Student: An aromatic phenylalanine sits amid acidic residues in the helical site on this target, an Hpt domain-containing protein from Rhodobacterales.

The target sequence is: MINWNKADELREDIGVDDFGEIVEVFLQEVEEELATLTDKPVAELPASMHFLKGSALNLGFEDFAEKCRQGERAANQIEISALLSCYNASKKQFLEKYQLD

The starting nanobody is: QVQLVETGGGLVQPGGSLRLSCTASGFTDDPNYMNWVRQAPGKGLEWLSGIFTRINIAYYADSVKGRFTISRDNAKNTLYLQMNSLQPDDTAVYFCAKALAFGIGLLPGPVEFDYWGQGTQVTVSS

Structure prediction before any mutation:
Amino acid sequence: MINWNKADELREDIGVDDFGEIVEVFLQEVEEELATLTDKPVAELPASMHFLKGSALNLGFEDFAEKCRQGERAANQIEISALLSCYNASKKQFLEKYQLD
Amino acid sequence: QVQLVETGGGLVQPGGSLRLSCTASGFTDDPNYMNWVRQAPGKGLEWLSGIFTRINIAYYADSVKGRFTISRDNAKNTLYLQMNSLQPDDTAVYFCAKALAFGIGLLPGPVEFDYWGQGTQVTVSS
Repeated sequence: MINWNKADELREDIGVDDFGEIVEVFLQEVEEELATLTDKPVAELPASMHFLKGSALNLGFEDFAEKCRQGERAANQIEISALLSCYNASKKQFLEKYQLD
Repeated sequence: QVQLVETGGGLVQPGGSLRLSCTASGFTDDPNYMNWVRQAPGKGLEWLSGIFTRINIAYYADSVKGRFTISRDNAKNTLYLQMNSLQPDDTAVYFCAKALAFGIGLLPGPVEFDYWGQGTQVTVSS
């Protein structure tokens, strides 16, 4: 689930002309962090989950943020494939909504 | 060992100008989003401005829009805040800040940053 009110507020605050470029920067940062997860020891995963949670909430990716919150609390129970699937579904919906695909 | 160090504060008369600098070191990658925040005596933190350094797009709080300009010297890895038309209410400690989580504190946001400088005092007084 995406919080479309939060996403629309962000779009209004940024401005429609800049929104696409800033979303791209945001998604690149998230994806760079996601790509590191399989190479990290479990002890380092909570910091990554904290980063991903905060980043997700700014765009309204609430389902992804909740998975990150759960992973922050219980890093030994993280299913990276499920986390990636949730992110990719959220990204697809978000980009389609604003015609940024 | 990320470090942020602010300089350029001081005493200035109302209507005056100052330019603050923030030097960043210890980052492995170029910081994507850098911010200026202030704290007036006895008050909470107030986000002032942020810049997306890679795409050079900047945003400002309504309270400083038109008077303050954020910028970055790519060659020096230095963030600036040019402050014009200063008034007594601008008296505060000024910080540069960066969040690990991207986009936190984006306009007009709560101030939740992971890296902070020590701050530089700006006093606007006759």

How do they meet?

Tutor: Every structure and outcome here is computed, with no binding measurements behind it. That phenylalanine, target Phe26, joins its neighbours Val25 and Glu29 against Phe102 in the binder's CDR3 loop. CDR2 covers target Ile14, Asp18 and Ile22. Numbering is sequential along each chain.

Student: What does the binder do with histidine in place of Arg54, glutamate in place of Tyr59 and tyrosine in place of Phe102?

Tutor: The predicted effect is negative, and no reliable pose emerges. Tyr59 ordinarily rests on target Ile14 and Ile22 and hydrogen-bonds to Asp18, which glutamate might repel, though any of these edits could contribute.

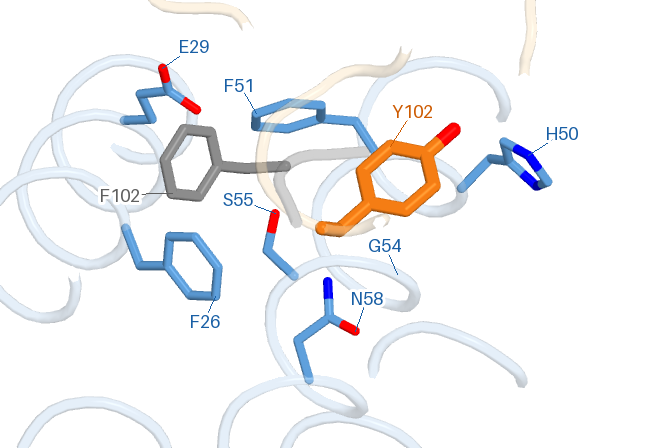
Tyrosine (new, orange) in place of Phe102 (old, gray), with target Phe26, Glu29 and Asn58 (blue). Dashes in these pictures mark polar contacts in a single prediction; only those that persist from model to model count as bonds in the text.

Student: And tyrosine in place of Asn32, glutamine in place of Ala101 and lysine in place of Phe102?

Tutor: This mutant also has a negative predicted effect, with its placement uncertain. Lysine may be ill suited to the greasy target Val25 and Phe26, and CDR1 gives up the asparagine that hydrogen-bonds to target Glu29.

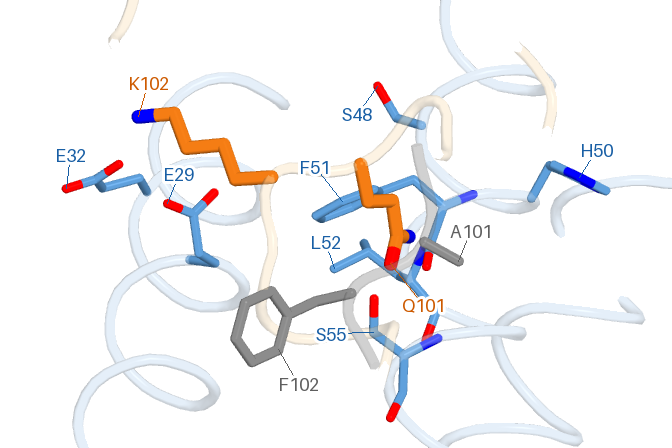
Lysine in place of Phe102 and glutamine in place of Ala101, overlaid on the earlier pose with target Glu29 and Phe51.

Student: What about methionine in place of Phe52 and histidine in place of Arg54?

Tutor: The predicted effect is neutral, so the starting design stays. The pose shifts: binder residue 52 trades target Ile22 for Val25 and Glu29, and binder His54 gains a hydrogen bond to that glutamate while Asn32 loses one. Gains and losses seem to cancel.

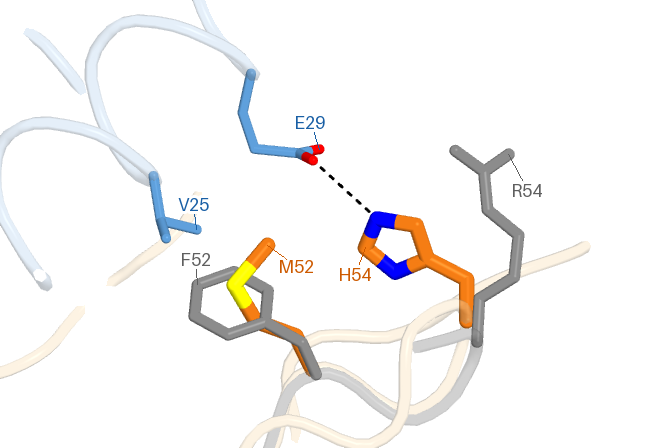
Methionine in place of Phe52 and histidine in place of Arg54, with target Val25 and Glu29 in the new pose.

Student: Asparagine in place of Ala101, with isoleucine in place of Phe102?

Tutor: Their predicted effect is positive, making this the running best. Asn101 keeps the contact with target Gly54 and adds packing and a hydrogen bond to Phe51, the latter at its backbone. Ile102 preserves the hydrophobic contacts, while its backbone swaps target Ser55 for Glu29 as a partner. Either edit could be responsible.

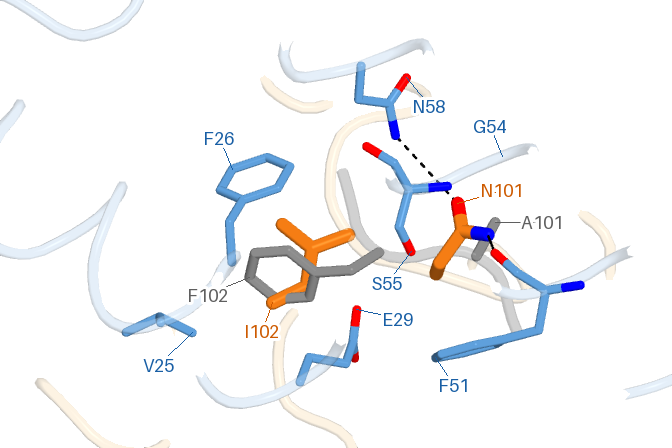
Isoleucine in place of Phe102 and asparagine in place of Ala101, with target Phe26, Glu29 and Phe51.

Student: How about tyrosine in place of Ile55 and proline in place of Ile57?

Tutor: The prediction is strongly negative, without a dependable pose. These CDR2 isoleucines lie against target Asp18, Glu21, Ile22 and Val25. Tyrosine may crowd that surface, or proline may distort the loop.

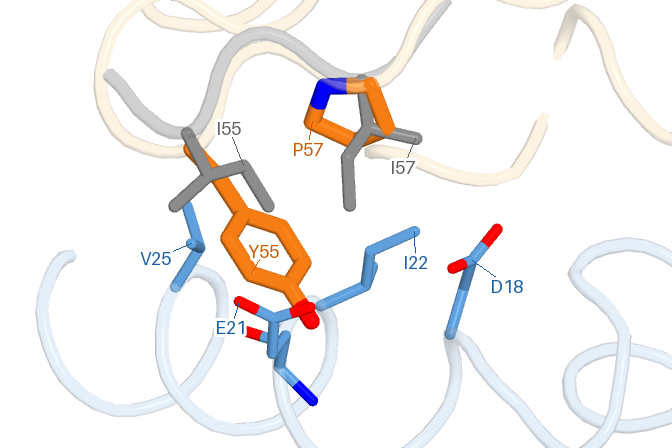
Tyrosine in place of Ile55 and proline in place of Ile57, overlaid on the earlier pose with target Asp18 and Ile22.

Student: Isoleucine in place of Asn101 and arginine in place of Ile102?

Tutor: A large negative effect is predicted, and the arrangement is unresolved. Isoleucine cannot supply the side-chain hydrogen bond to target Phe51, and arginine would bring charge against target Val25 and Phe26.

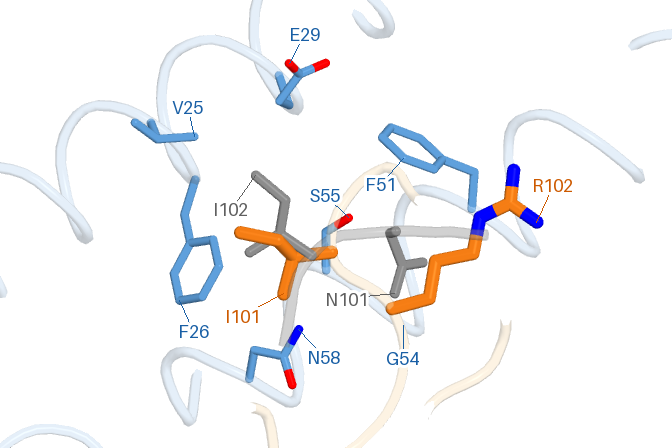
Isoleucine in place of Asn101 and arginine in place of Ile102, with target Val25, Phe26 and Phe51.

Student: What follows from leucine in place of Ile57, isoleucine in place of Tyr59 and aspartate in place of Leu106?

Tutor: The predicted effect is sharply negative, leaving no trustworthy pose. Isoleucine lacks the hydroxyl that suits Tyr59 to hydrogen bonding. Aspartate replaces a hydrophobic partner of target Ile14 and may also repel nearby Asp13.

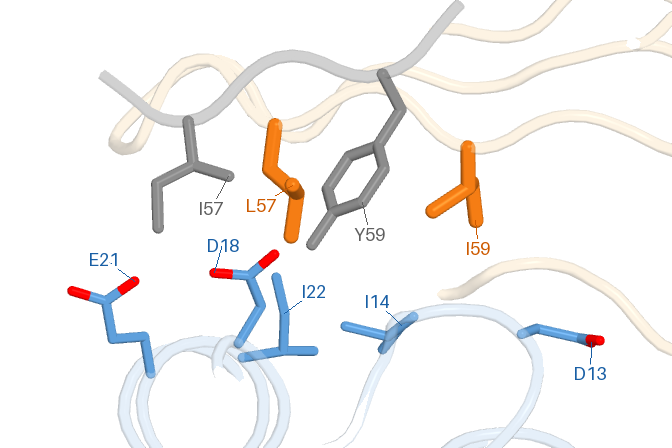
Leucine in place of Ile57 and isoleucine in place of Tyr59, with target Ile14, Asp18 and Ile22.

Student: Threonine in place of Arg54 and proline in place of Ile102?

Tutor: That comes out negative in the prediction. The running best's salt bridge from Arg54 to target Glu32 disappears. Pro102 still meets target Phe26 but loses Val25 and, having no backbone NH, the hydrogen bond to Glu29.

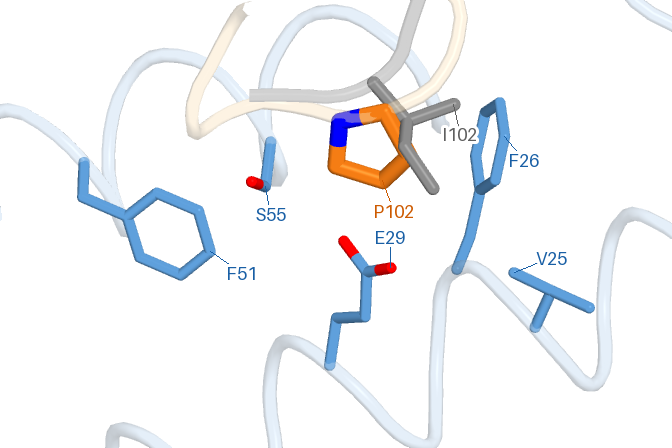
Proline in place of Ile102, with target Val25, Phe26 and Glu29.

Student: And aspartate in place of Asn32, glutamine in place of Arg54 and arginine in place of Asn101?

Tutor: Together they have a negative predicted effect. Arg101 forms a salt bridge with target Glu33, but the replaced residues' polar links to target Glu29, Glu32 and Phe51 vanish, and binder Ile102 leaves target Phe26. The gains apparently cannot compensate.

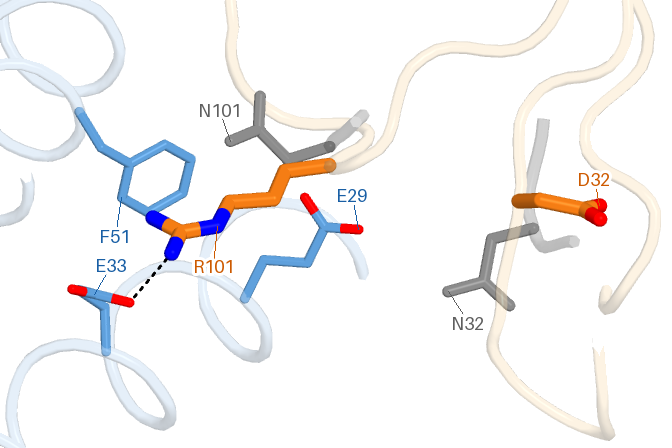
Arginine in place of Asn101 and aspartate in place of Asn32, with target Glu29, Glu33 and Phe51 in the new pose.

Student: Arginine in place of Ile102, with isoleucine in place of Leu107?

Tutor: The predicted effect is strongly negative, with no settled pose. The edit at Leu107, which touches target Asp13, is conservative, so suspicion falls more on arginine at the hydrophobic patch.

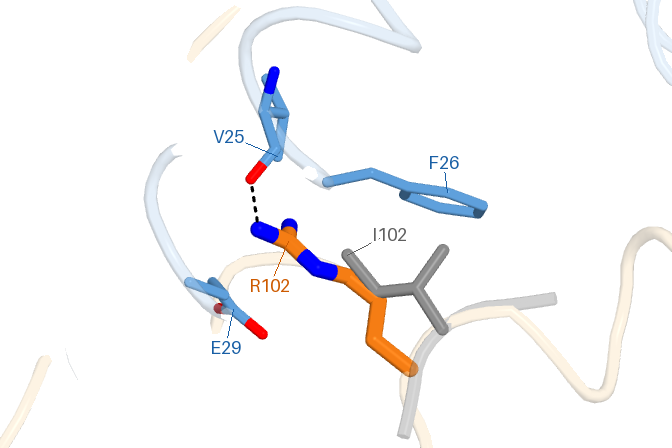
Arginine in place of Ile102, with target Val25, Phe26 and Glu29.

Student: What of lysine in place of Leu100, alanine in place of Gly103 and phenylalanine in place of Leu106?

Tutor: The prediction is positive, and all three join the running best. Phe106 extends leucine's contact with target Ile14 to Leu10, Asp13 and Phe26. Ala103 settles against target Phe26 and makes a backbone hydrogen bond to Asn58, both only grazed by glycine. Fuller packing plausibly outweighs Lys100's looser contact with target Phe51.

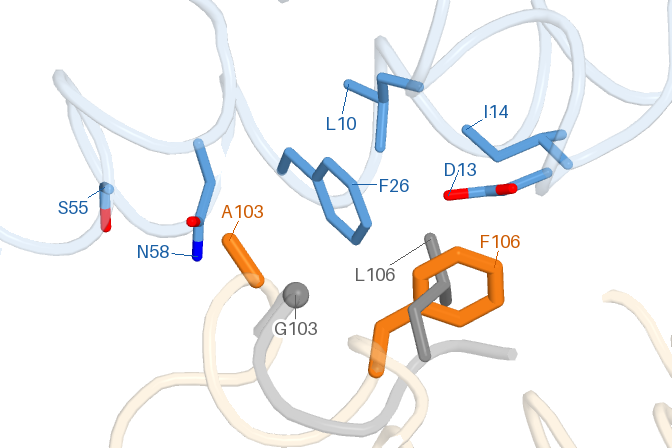
Phenylalanine in place of Leu106 and alanine in place of Gly103, with target Leu10, Ile14, Phe26 and Asn58.

Student: Tyrosine in place of Arg54 and glutamate in place of Ala103?

Tutor: Here the predicted effect is large and negative, and the binder cannot be placed reliably. Arg54 only brushes target Gln28, so the likelier problem is fitting a longer, charged side chain against target Phe26.

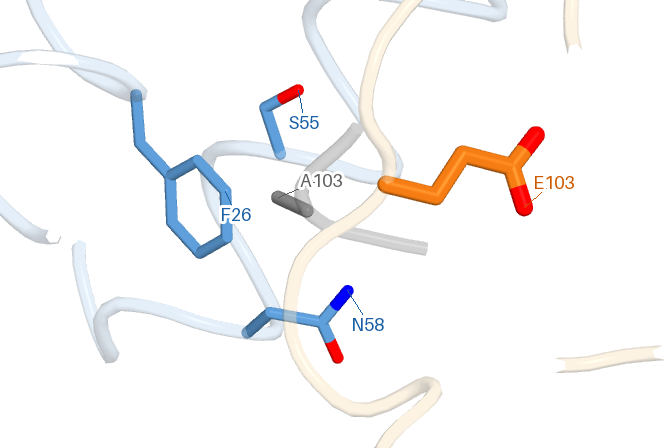
Glutamate in place of Ala103, with target Phe26, Ser55 and Asn58.

Student: Glycine in place of Asn56 and alanine in place of Ile104?

Tutor: A strongly positive predicted effect carries both forward. The contacts do not explain it: binder residue 56 has no lasting target contact either way, and Ala104 touches target Gly54 as isoleucine does.

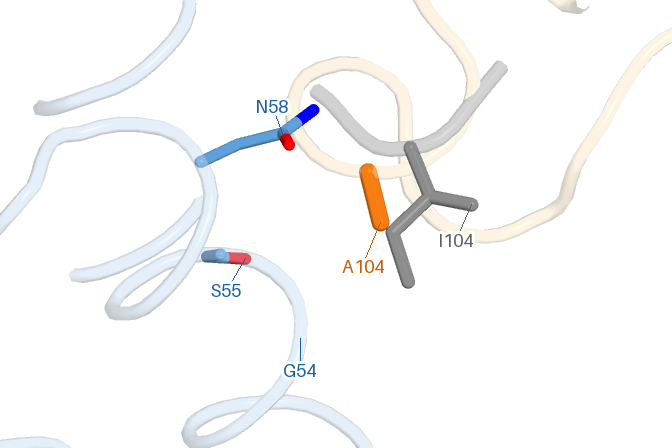
Alanine in place of Ile104, with target Gly54, Ser55 and Asn58.

Student: How about tryptophan in place of Arg54, tyrosine in place of Ile102 and lysine in place of Phe106?

Tutor: This mutant's predicted effect is heavily negative, with no credible pose. Both Ile102 and Phe106 cover target Phe26, so adding bulk at one and charge at the other may disrupt that cluster.

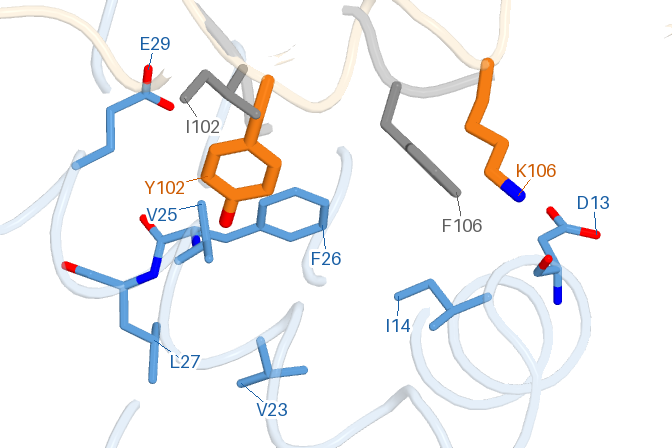
Tyrosine in place of Ile102 and lysine in place of Phe106, overlaid on the earlier pose with target Ile14 and Phe26.

Student: Leucine in place of Asn101, arginine in place of Ala103 and glycine in place of Pro108?

Tutor: The predicted effect is strongly negative. Leu101 still packs but forfeits hydrogen bonds to target Phe51 and Ser55. Arg103 merely skims target Asn58, losing alanine's packing and backbone hydrogen bonds, perhaps for lack of room. Binder residue 108 makes no stable contact in either form.

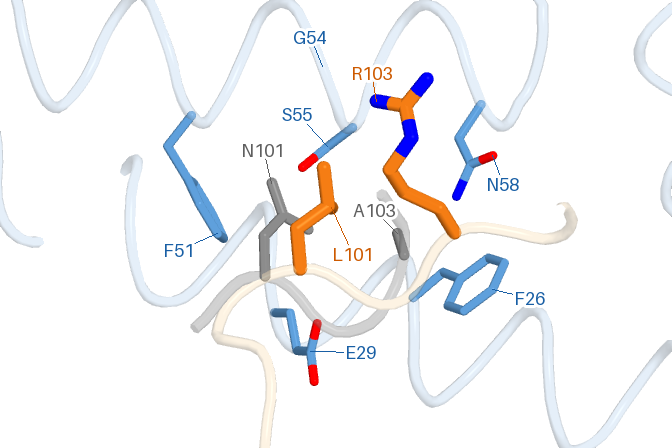
Leucine in place of Asn101 and arginine in place of Ala103, with target Phe26, Phe51 and Asn58.

Student: And proline in place of Asn32, proline in place of Ala99 and glycine in place of Pro108?

Tutor: Their predicted effect is positive, and all are kept. Asn32 has no persistent contact by now, whereas Pro32 meets target Val25, as does binder Phe52. Binder Asp30 also no longer sits close to the like-charged target Glu32. The other two edits make no lasting contact and might influence loop shape.

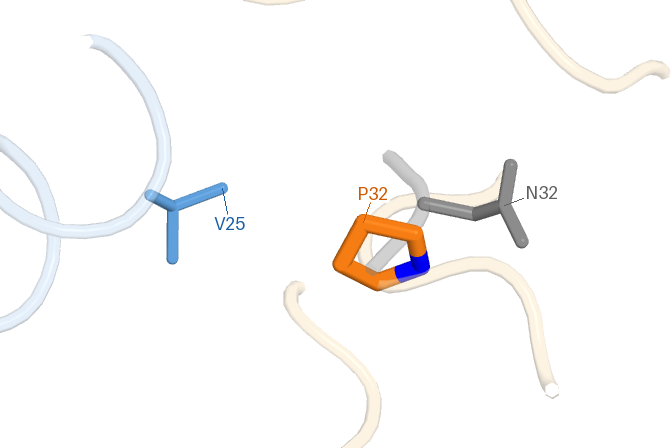
Proline in place of Asn32, with target Val25.

Student: Which design is best overall?

Tutor: That mutant, predicted to be far better than the start, with a confidently modelled interface: QVQLVETGGGLVQPGGSLRLSCTASGFTDDPPYMNWVRQAPGKGLEWLSGIFTRIGIAYYADSVKGRFTISRDNAKNTLYLQMNSLQPDDTAVYFCAKPKNIAAGFLGGPVEFDYWGQGTQVTVSS

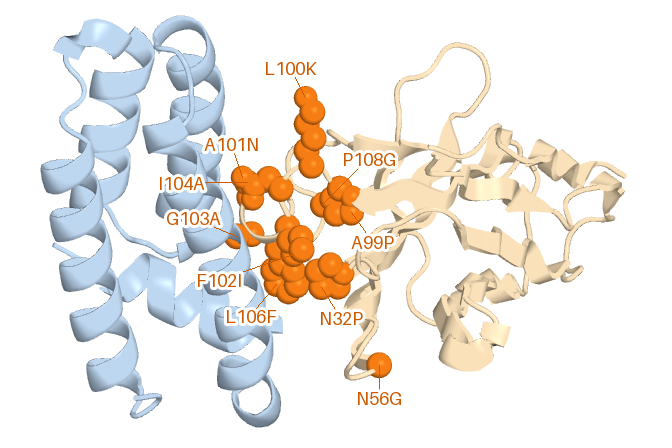
The whole complex, with the target pale blue, the binder pale orange and side chains that differ from the start as orange spheres.

Student: So what does this target want from a binder?

Tutor: The predictions favor hydrophobic cover around target Phe26, supplied by the binder's branched Ile102, small Ala103 and aromatic Phe106. Beside that cluster, binder Asn101 offers a polar side chain to target Phe51 and Ser55, while the CDR3 backbone hydrogen-bonds to target Glu29 and Asn58. Small binder residues at 56 and 104 are favored as a pair. Binder Pro32, Phe52, Ile55, Ile57 and Tyr59 lay largely nonpolar surfaces along the target from Ile14 to Val25.

Because the edits come in groups, individual lessons are inferences. Still, the predictions argue against charge at binder positions 102, 103 and 106, tyrosine or proline at 102, losing the hydrogen bonds at 101, and disturbing the CDR2 isoleucines or Tyr59. Despite the site's acidity, they favor close packing and hydrogen bonds over arginine added to CDR3.